The target is the manganese transport regulator from Bacillota.

Target sequence: MPTPSMEDYLERIYTLIQEKGYARVSDIAEALEVQPSSVTKMIQKLDKDEYLIYEKYRGLILTPKGENIGKKLVDRHTLLEEFLRMIGIEDEKLIYQDVEGIEHHLSWESIDAIQRLVMYLKQDKEFIDKFNELKKALDDQDLV

Starting binder sequence: SEEMERSLREAIEEFLRLAAENNVEVTPEILEKFSEDFKPQSEEEIELFGGPEDVSEEDMKGMQEFFAQSIVNFLKRKQAAAAQ

Co-folded model of the target and the binder:
Amino acid sequence: MPTPSMEDYLERIYTLIQEKGYARVSDIAEALEVQPSSVTKMIQKLDKDEYLIYEKYRGLILTPKGENIGKKLVDRHTLLEEFLRMIGIEDEKLIYQDVEGIEHHLSWESIDAIQRLVMYLKQDKEFIDKFNELKKALDDQDLV
Amino acid sequence: SEEMERSLREAIEEFLRLAAENNVEVTPEILEKFSEDFKPQSEEEIELFGGPEDVSEEDMKGMQEFFAQSIVNFLKRKQAAAAQ
Repeated sequence: MPTPSMEDYLERIYTLIQEKGYARVSDIAEALEVQPSSVTKMIQKLDKDEYLIYEKYRGLILTPKGENIGKKLVDRHTLLEEFLRMIGIEDEKLIYQDVEGIEHHLSWESIDAIQRLVMYLKQDKEFIDKFNELKKALDDQDLV
Repeated sequence: SEEMERSLREAIEEFLRLAAENNVEVTPEILEKFSEDFKPQSEEEIELFGGPEDVSEEDMKGMQEFFAQSIVNFLKRKQAAAAQ
């Protein structure tokens, strides 16, 4: 299983390949706010663990293993953002920060459970409206 | 450098060949992007993947073919997504 740091790299590499067709050291470094030398060290580690292939003549590509995990990680991030929006968090910067802070600490069993909950709640607008009414009522009490 | 410019021309020839084989349209904007992205953008990339002066003729051809195929594959996915 990849570490949280390895997950961040795989998620970003997958996203870059989807957006641009390739993943470049400078783009990865910028997105993750790390030094390019850290990126090259991680690329070598991910290559050793068979998540990607790095070769002088091949550049950087995800293996099927790396691509499958990369897609799952992007889907996880998207799901958690949707969950926070659904329960009433409106600030996109806060949503991003909170998802980045928690996503590596949830088991896949927990992610699957959240996915099922989100799917159910999307079909039940009355529940969402009542949930948001409760939130407002509690917030008004806390203002005192 | 003259070696980088020759390598770029060869990569473009390979890209156009692969694009034609895969029915991928290539606009001037796509060629400009391809040309910019073919060149190494950092010292770390040169150290990791090698630069034109660091590789044999055979290895340089491998780099050209790899990059061209990667961009063709990306464009094919983009075309398939747009058709849906």

Every structure here, and every verdict on binding, is computed rather than measured.

The first candidate swaps the binder's Phe66 to Met, in which event affinity for the target is predicted to decrease. From helix 3, the phenylalanine ring lies against Arg58, Gly59 and Ile61 on a target strand. With methionine, the binder cannot be placed reliably, which suggests that this surface suits a broad, rigid ring better than a flexible chain. The starting design remains the running best.

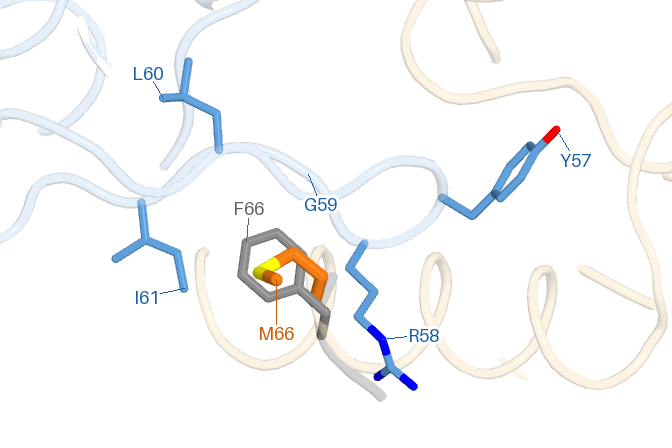
Phe66 to Met beside target Arg58, Gly59 and Ile61, with the old side chain in gray, the new one in orange and target residues in blue. The close-ups each come from a single predicted structure, whose polar contacts are dashed; the text counts only contacts that most of the models share.

When Asp37 to Val is applied in helix 2, modelled binding weakens. The aspartate rests against target Tyr22, hydrogen bonds to it, and has a backbone hydrogen bond with target Arg24. Valine yields no dependable complex, perhaps because its side chain cannot hydrogen bond, and the swap is dropped.

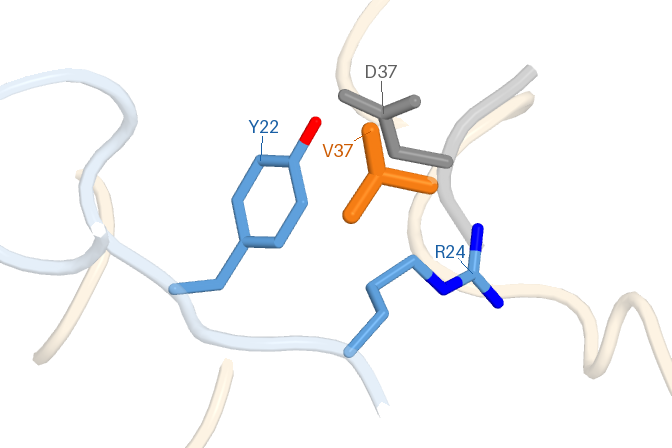
Asp37 to Val, with target Tyr22 and Arg24.

Following Leu48 to Ile, the binder is expected to hold the target about as tightly as the running best. This helix 2 leucine touches target Ile43 and Tyr54, with a backbone hydrogen bond to the latter. Isoleucine keeps only the Tyr54 packing, while binder Phe49 gains contact with target Tyr57, possibly in compensation. Leucine stays.

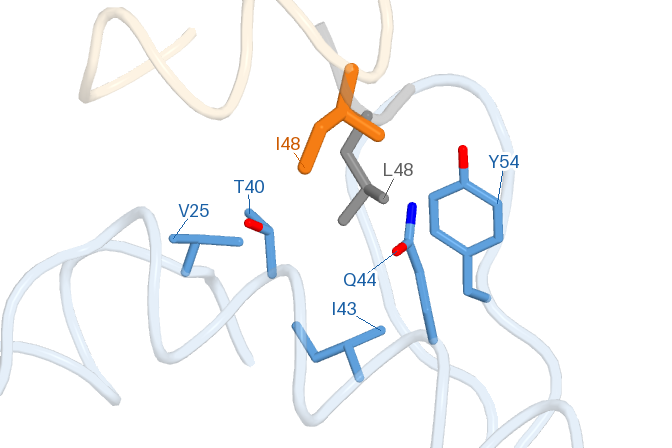
Leu48 to Ile among target Val25, Thr40, Ile43, Gln44 and Tyr54.

Predicted affinity after Phe74 to Tyr, with the running best as reference, is maintained. The original ring, on helix 3, covers target Glu19, Lys20 and Gly21, where a helix runs into a loop. Tyrosine also reaches target Gln18 and hydrogen bonds to the backbone of Glu19. Such a bond may merely replace one to water, and the swap is not kept.

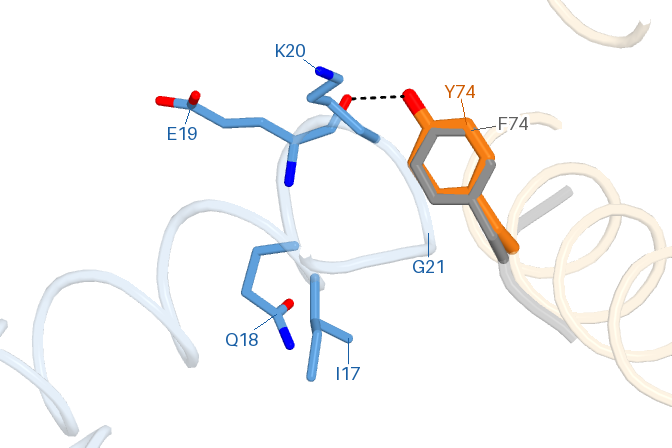
Phe74 to Tyr beside target residues Ile17 through Gly21.

The computed effect of Phe74 to Trp on binding is neutral. Tryptophan covers the same residues as phenylalanine and adds hydrogen bonds to the target backbone at Gln18 and Glu19. Neither a larger ring nor an added donor seems to profit this patch, so phenylalanine remains.

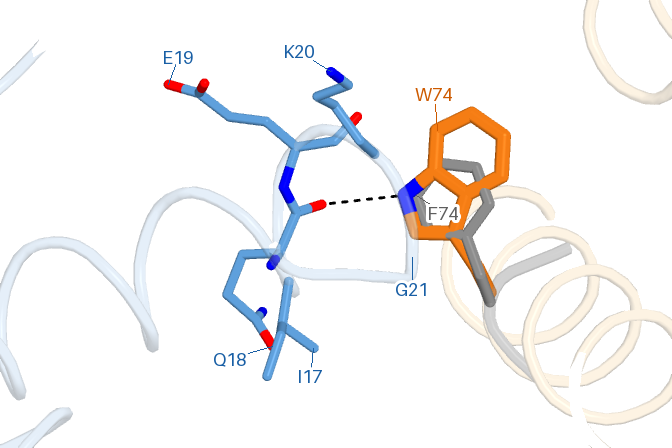
Phe74 to Trp, with target Gln18, Glu19, Lys20 and Gly21.

Here Asp59 to Met, in helix 3, keeps predicted binding steady. Both side chains lean on target Tyr57, so the contact apparently neither needs a negative charge nor benefits from a more hydrophobic partner. The running best is unchanged.

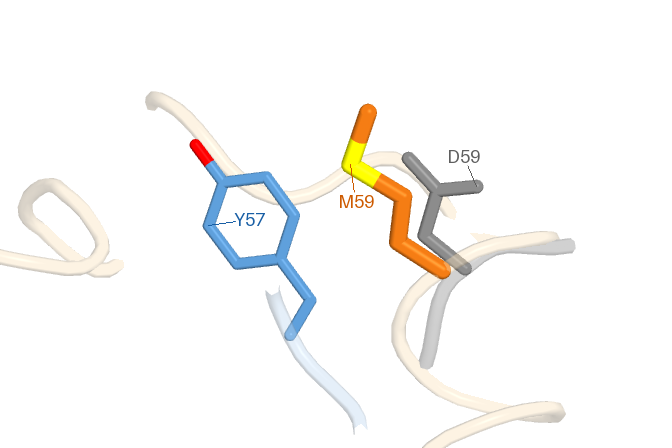
Asp59 to Met near target Tyr57, with the old binder laid onto the new pose.

In the event of Arg77 to Glu, affinity is expected to stay put. The helix 3 arginine hydrogen bonds to the backbone of target Ile17, whereas glutamate finds no lasting partner on the target. That bond therefore appears dispensable, although the swap offers no advantage and is set aside.

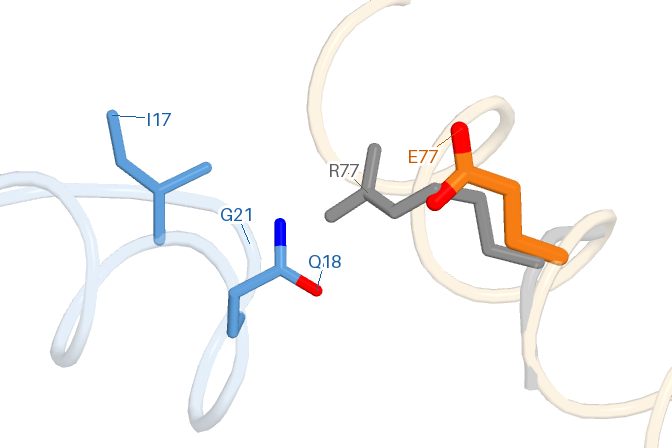
Arg77 to Glu, with target Ile17, Gln18 and Gly21.

When Gly62 to Ile is applied, the predicted hold on the target weakens. This helix 3 glycine only grazes target Tyr57, and with isoleucine no trustworthy arrangement of the two proteins emerges. A branched side chain may crowd a space that glycine leaves open. Glycine is retained.

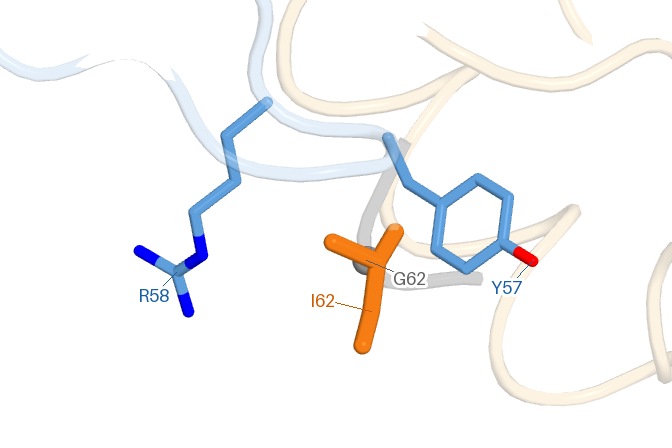
Gly62 to Ile beside target Tyr57 and Arg58.

Following Phe38 to Trp, the binder is predicted to bind about as tightly as the running best. Either ring at this helix 2 position makes only glancing contact with target Arg24, so the extra bulk adds little to the interface. The swap is not carried forward.

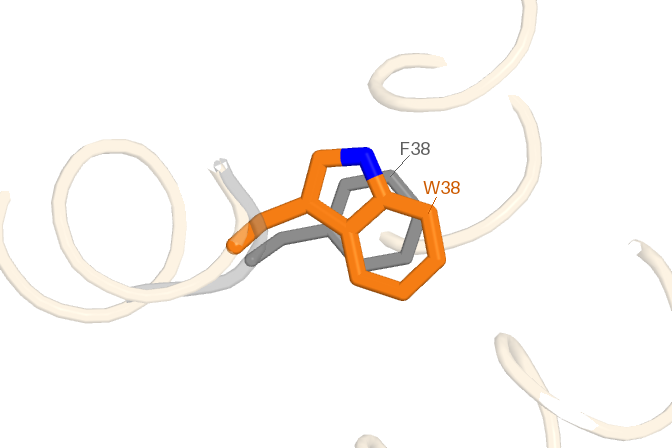
Phe38 to Trp, with no target residue close enough to be drawn.

Relative to the running best, computed affinity after Phe67 to Val decreases. The helix 3 phenylalanine merely brushes target Tyr22, yet valine leaves the binder without a convincing placement. So light a contact does not explain the loss, though the ring might help support the binder's own fold. Phenylalanine stays.

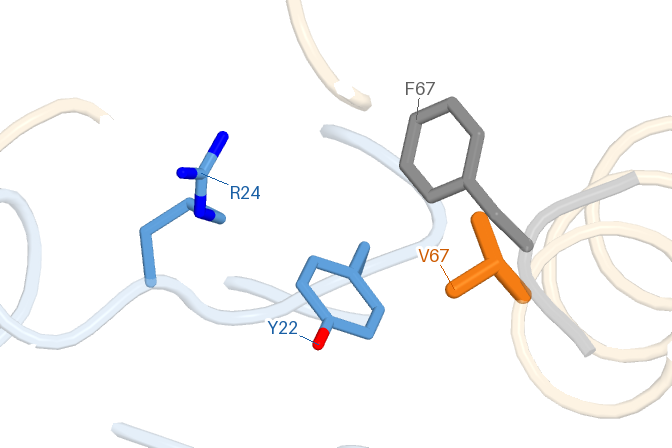
Phe67 to Val, with target Tyr22 and Arg24.

The predicted effect of Asp37 to Leu on binding is detrimental. Where aspartate engages target Tyr22 and Arg24, leucine gives no reliable complex and is discarded. Leucine suits a helix better than valine does, so their shared setback points more toward the loss of a small polar group, beside a tyrosine and a positive arginine, than toward a disturbed helix.

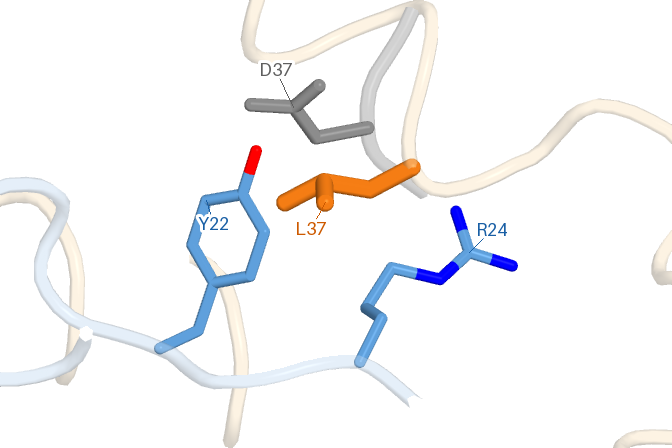
Asp37 to Leu beside target Tyr22 and Arg24.

Here Phe74 to Arg lowers predicted binding. The ring's contacts with target Glu19, Lys20 and Gly21 give way to an uncertain docking. Since tryptophan is tolerated, size alone is an unlikely cause, and a positive charge near target Lys20 is a more plausible one. The starting design is still the running best.

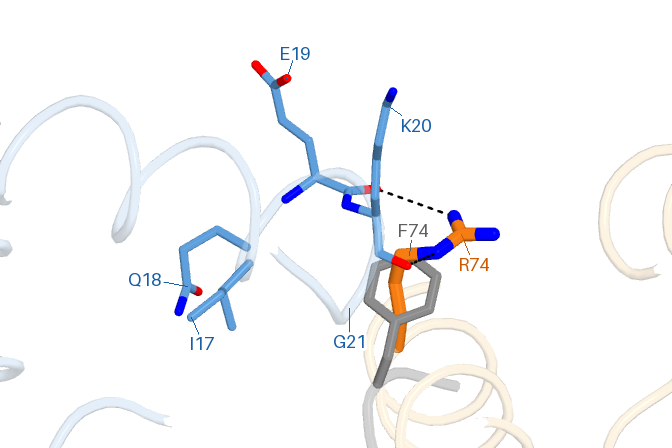
Phe74 to Arg alongside target residues Ile17 through Gly21.

In the event of Gln41 to Trp, affinity is predicted to increase greatly. Glutamine, on helix 2, lies against target Arg24, while tryptophan meets target Tyr57. The surrounding interface shifts as well. Binder Pro40 gains a backbone hydrogen bond with target Arg24, and binder Leu48 and Phe49 pick up target Gln44 and Tyr57, respectively. Binder Asp37 loses its backbone bond with Arg24, and binder Phe49 and Met63 part from target Gly59 and Tyr57, respectively.

A broad indole can bury considerable surface against a tyrosine, which may account for the gain together with the resettling around it. This candidate becomes the running best.

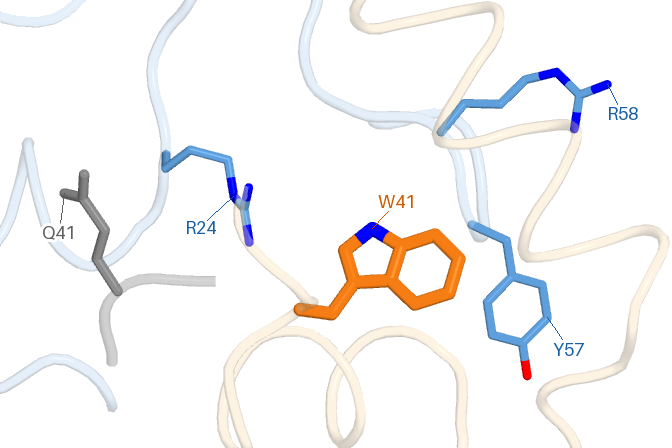
Gln41 to Trp near target Arg24, Tyr57 and Arg58, with the old binder laid onto the new pose.

When Phe49 to His is applied to that design, binding is expected to strengthen. Both rings, on helix 2, sit against target Tyr54, Lys56 and Tyr57, but histidine hydrogen bonds to Tyr54 where phenylalanine has a backbone bond with Lys56. Elsewhere, binder Trp41 gains target Tyr22, and binder Glu44 meets target Arg24 and bonds to the backbone of target Val25. Binder Asp37 gives up its hydrogen bond to Tyr22, and binder Lys39 and Pro40 lose their backbone bonds with Arg24.

Histidine plausibly suits this tyrosine-rich site by offering a flat ring and a polar group at once, though the wider rearrangement may contribute. His49 joins Trp41 in the running best.

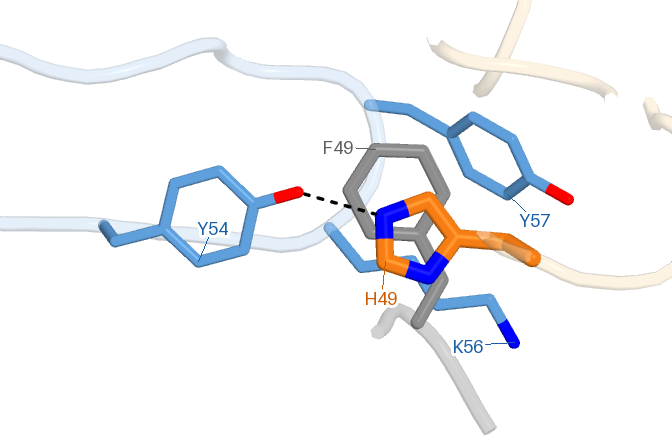
Phe49 to His among target Tyr54, Lys56 and Tyr57, with the old binder laid onto the new pose.

Following Ala81 to Arg, the binder is predicted to bind less tightly than the running best. The helix 3 alanine has no persistent target contact, and arginine only skims target Gln18. The hydrogen bonds of binder Asp37, Lys39 and Pro40 return, but Trp41 loses its packing with target Tyr22 and Arg24, and binder Glu44 its packing with Arg24. That packing may be worth more than the recovered bonds, although how the swap disturbs it is unclear. Alanine is kept.

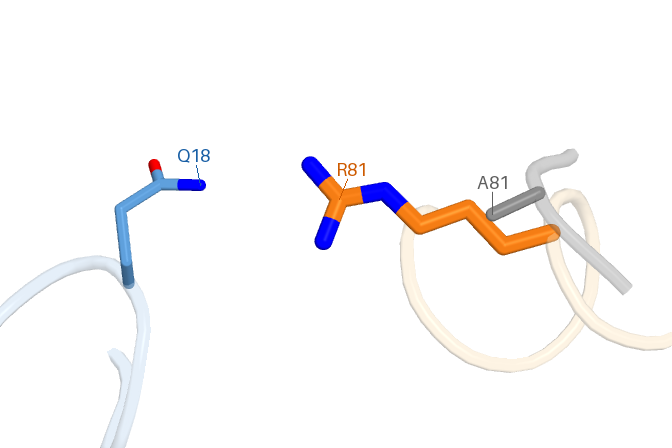
Ala81 to Arg beside target Gln18.

Modelled affinity after Phe74 to Gln, with the running best as reference, is maintained. Phenylalanine here spans target Gln18 through Gly21. Glutamine still touches Lys20 and Gly21 and hydrogen bonds to the backbone of Glu19, while binder Arg77 gains target Gln18 and binder Asp37 loses target Tyr22. A ring thus seems optional at position 74, but the swap is not adopted.

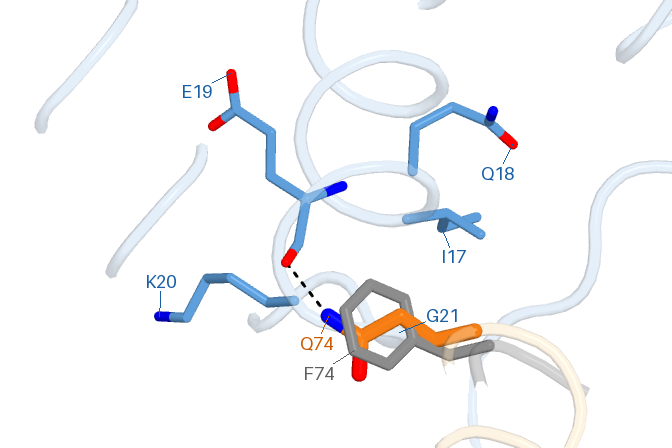
Phe74 to Gln, with target residues Ile17 through Gly21.

The best design overall carries Gln41 to Trp and Phe49 to His. It is predicted to bind far better than the starting binder, and its interface is modelled with confidence.

Final binder sequence: SEEMERSLREAIEEFLRLAAENNVEVTPEILEKFSEDFKPWSEEEIELHGGPEDVSEEDMKGMQEFFAQSIVNFLKRKQAAAAQ

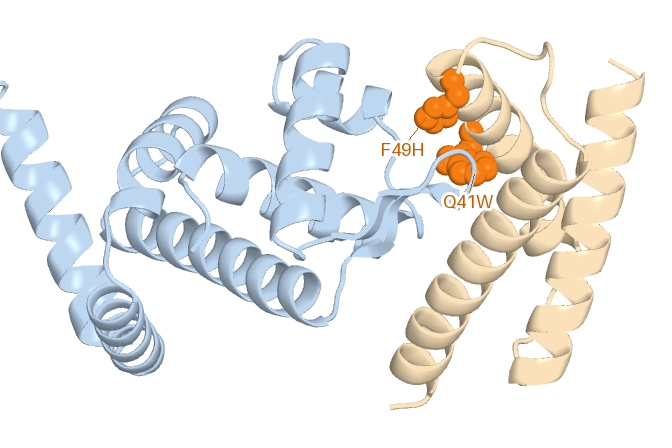
The whole final complex, with the target in pale blue, the binder in pale orange and the side chains that differ from the start as orange spheres.

The predictions favor a binder that meets this target's Tyr22, Tyr54 and Tyr57 with rings and well-placed polar groups. On binder helix 2, that means a large aromatic at position 41, where tryptophan ends up against target Tyr22 and Arg24, and a hydrogen-bonding ring at 49, facing target Tyr54. Binder Glu44 forms a salt bridge with Arg24 and Glu45 hydrogen bonds to Tyr54, though neither is tested by a swap. On helix 3, the predictions favor keeping Phe66 against the target strand from Arg58 to Ile61, Phe67 beside target Tyr22, and glycine at 62.

Binder positions 38, 48, 59 and 77 tolerate the swaps tried without predicted gain, and position 74 accepts aromatic rings or a neutral amide. The changes to avoid, by these predictions, are valine or leucine at 37, isoleucine at 62, methionine at 66, valine at 67, and arginine at 74 or 81. An added hydrogen bond alone is a poor guide, since the predicted gains come where a ring settles against the target's tyrosines and the neighboring contacts adjust around it.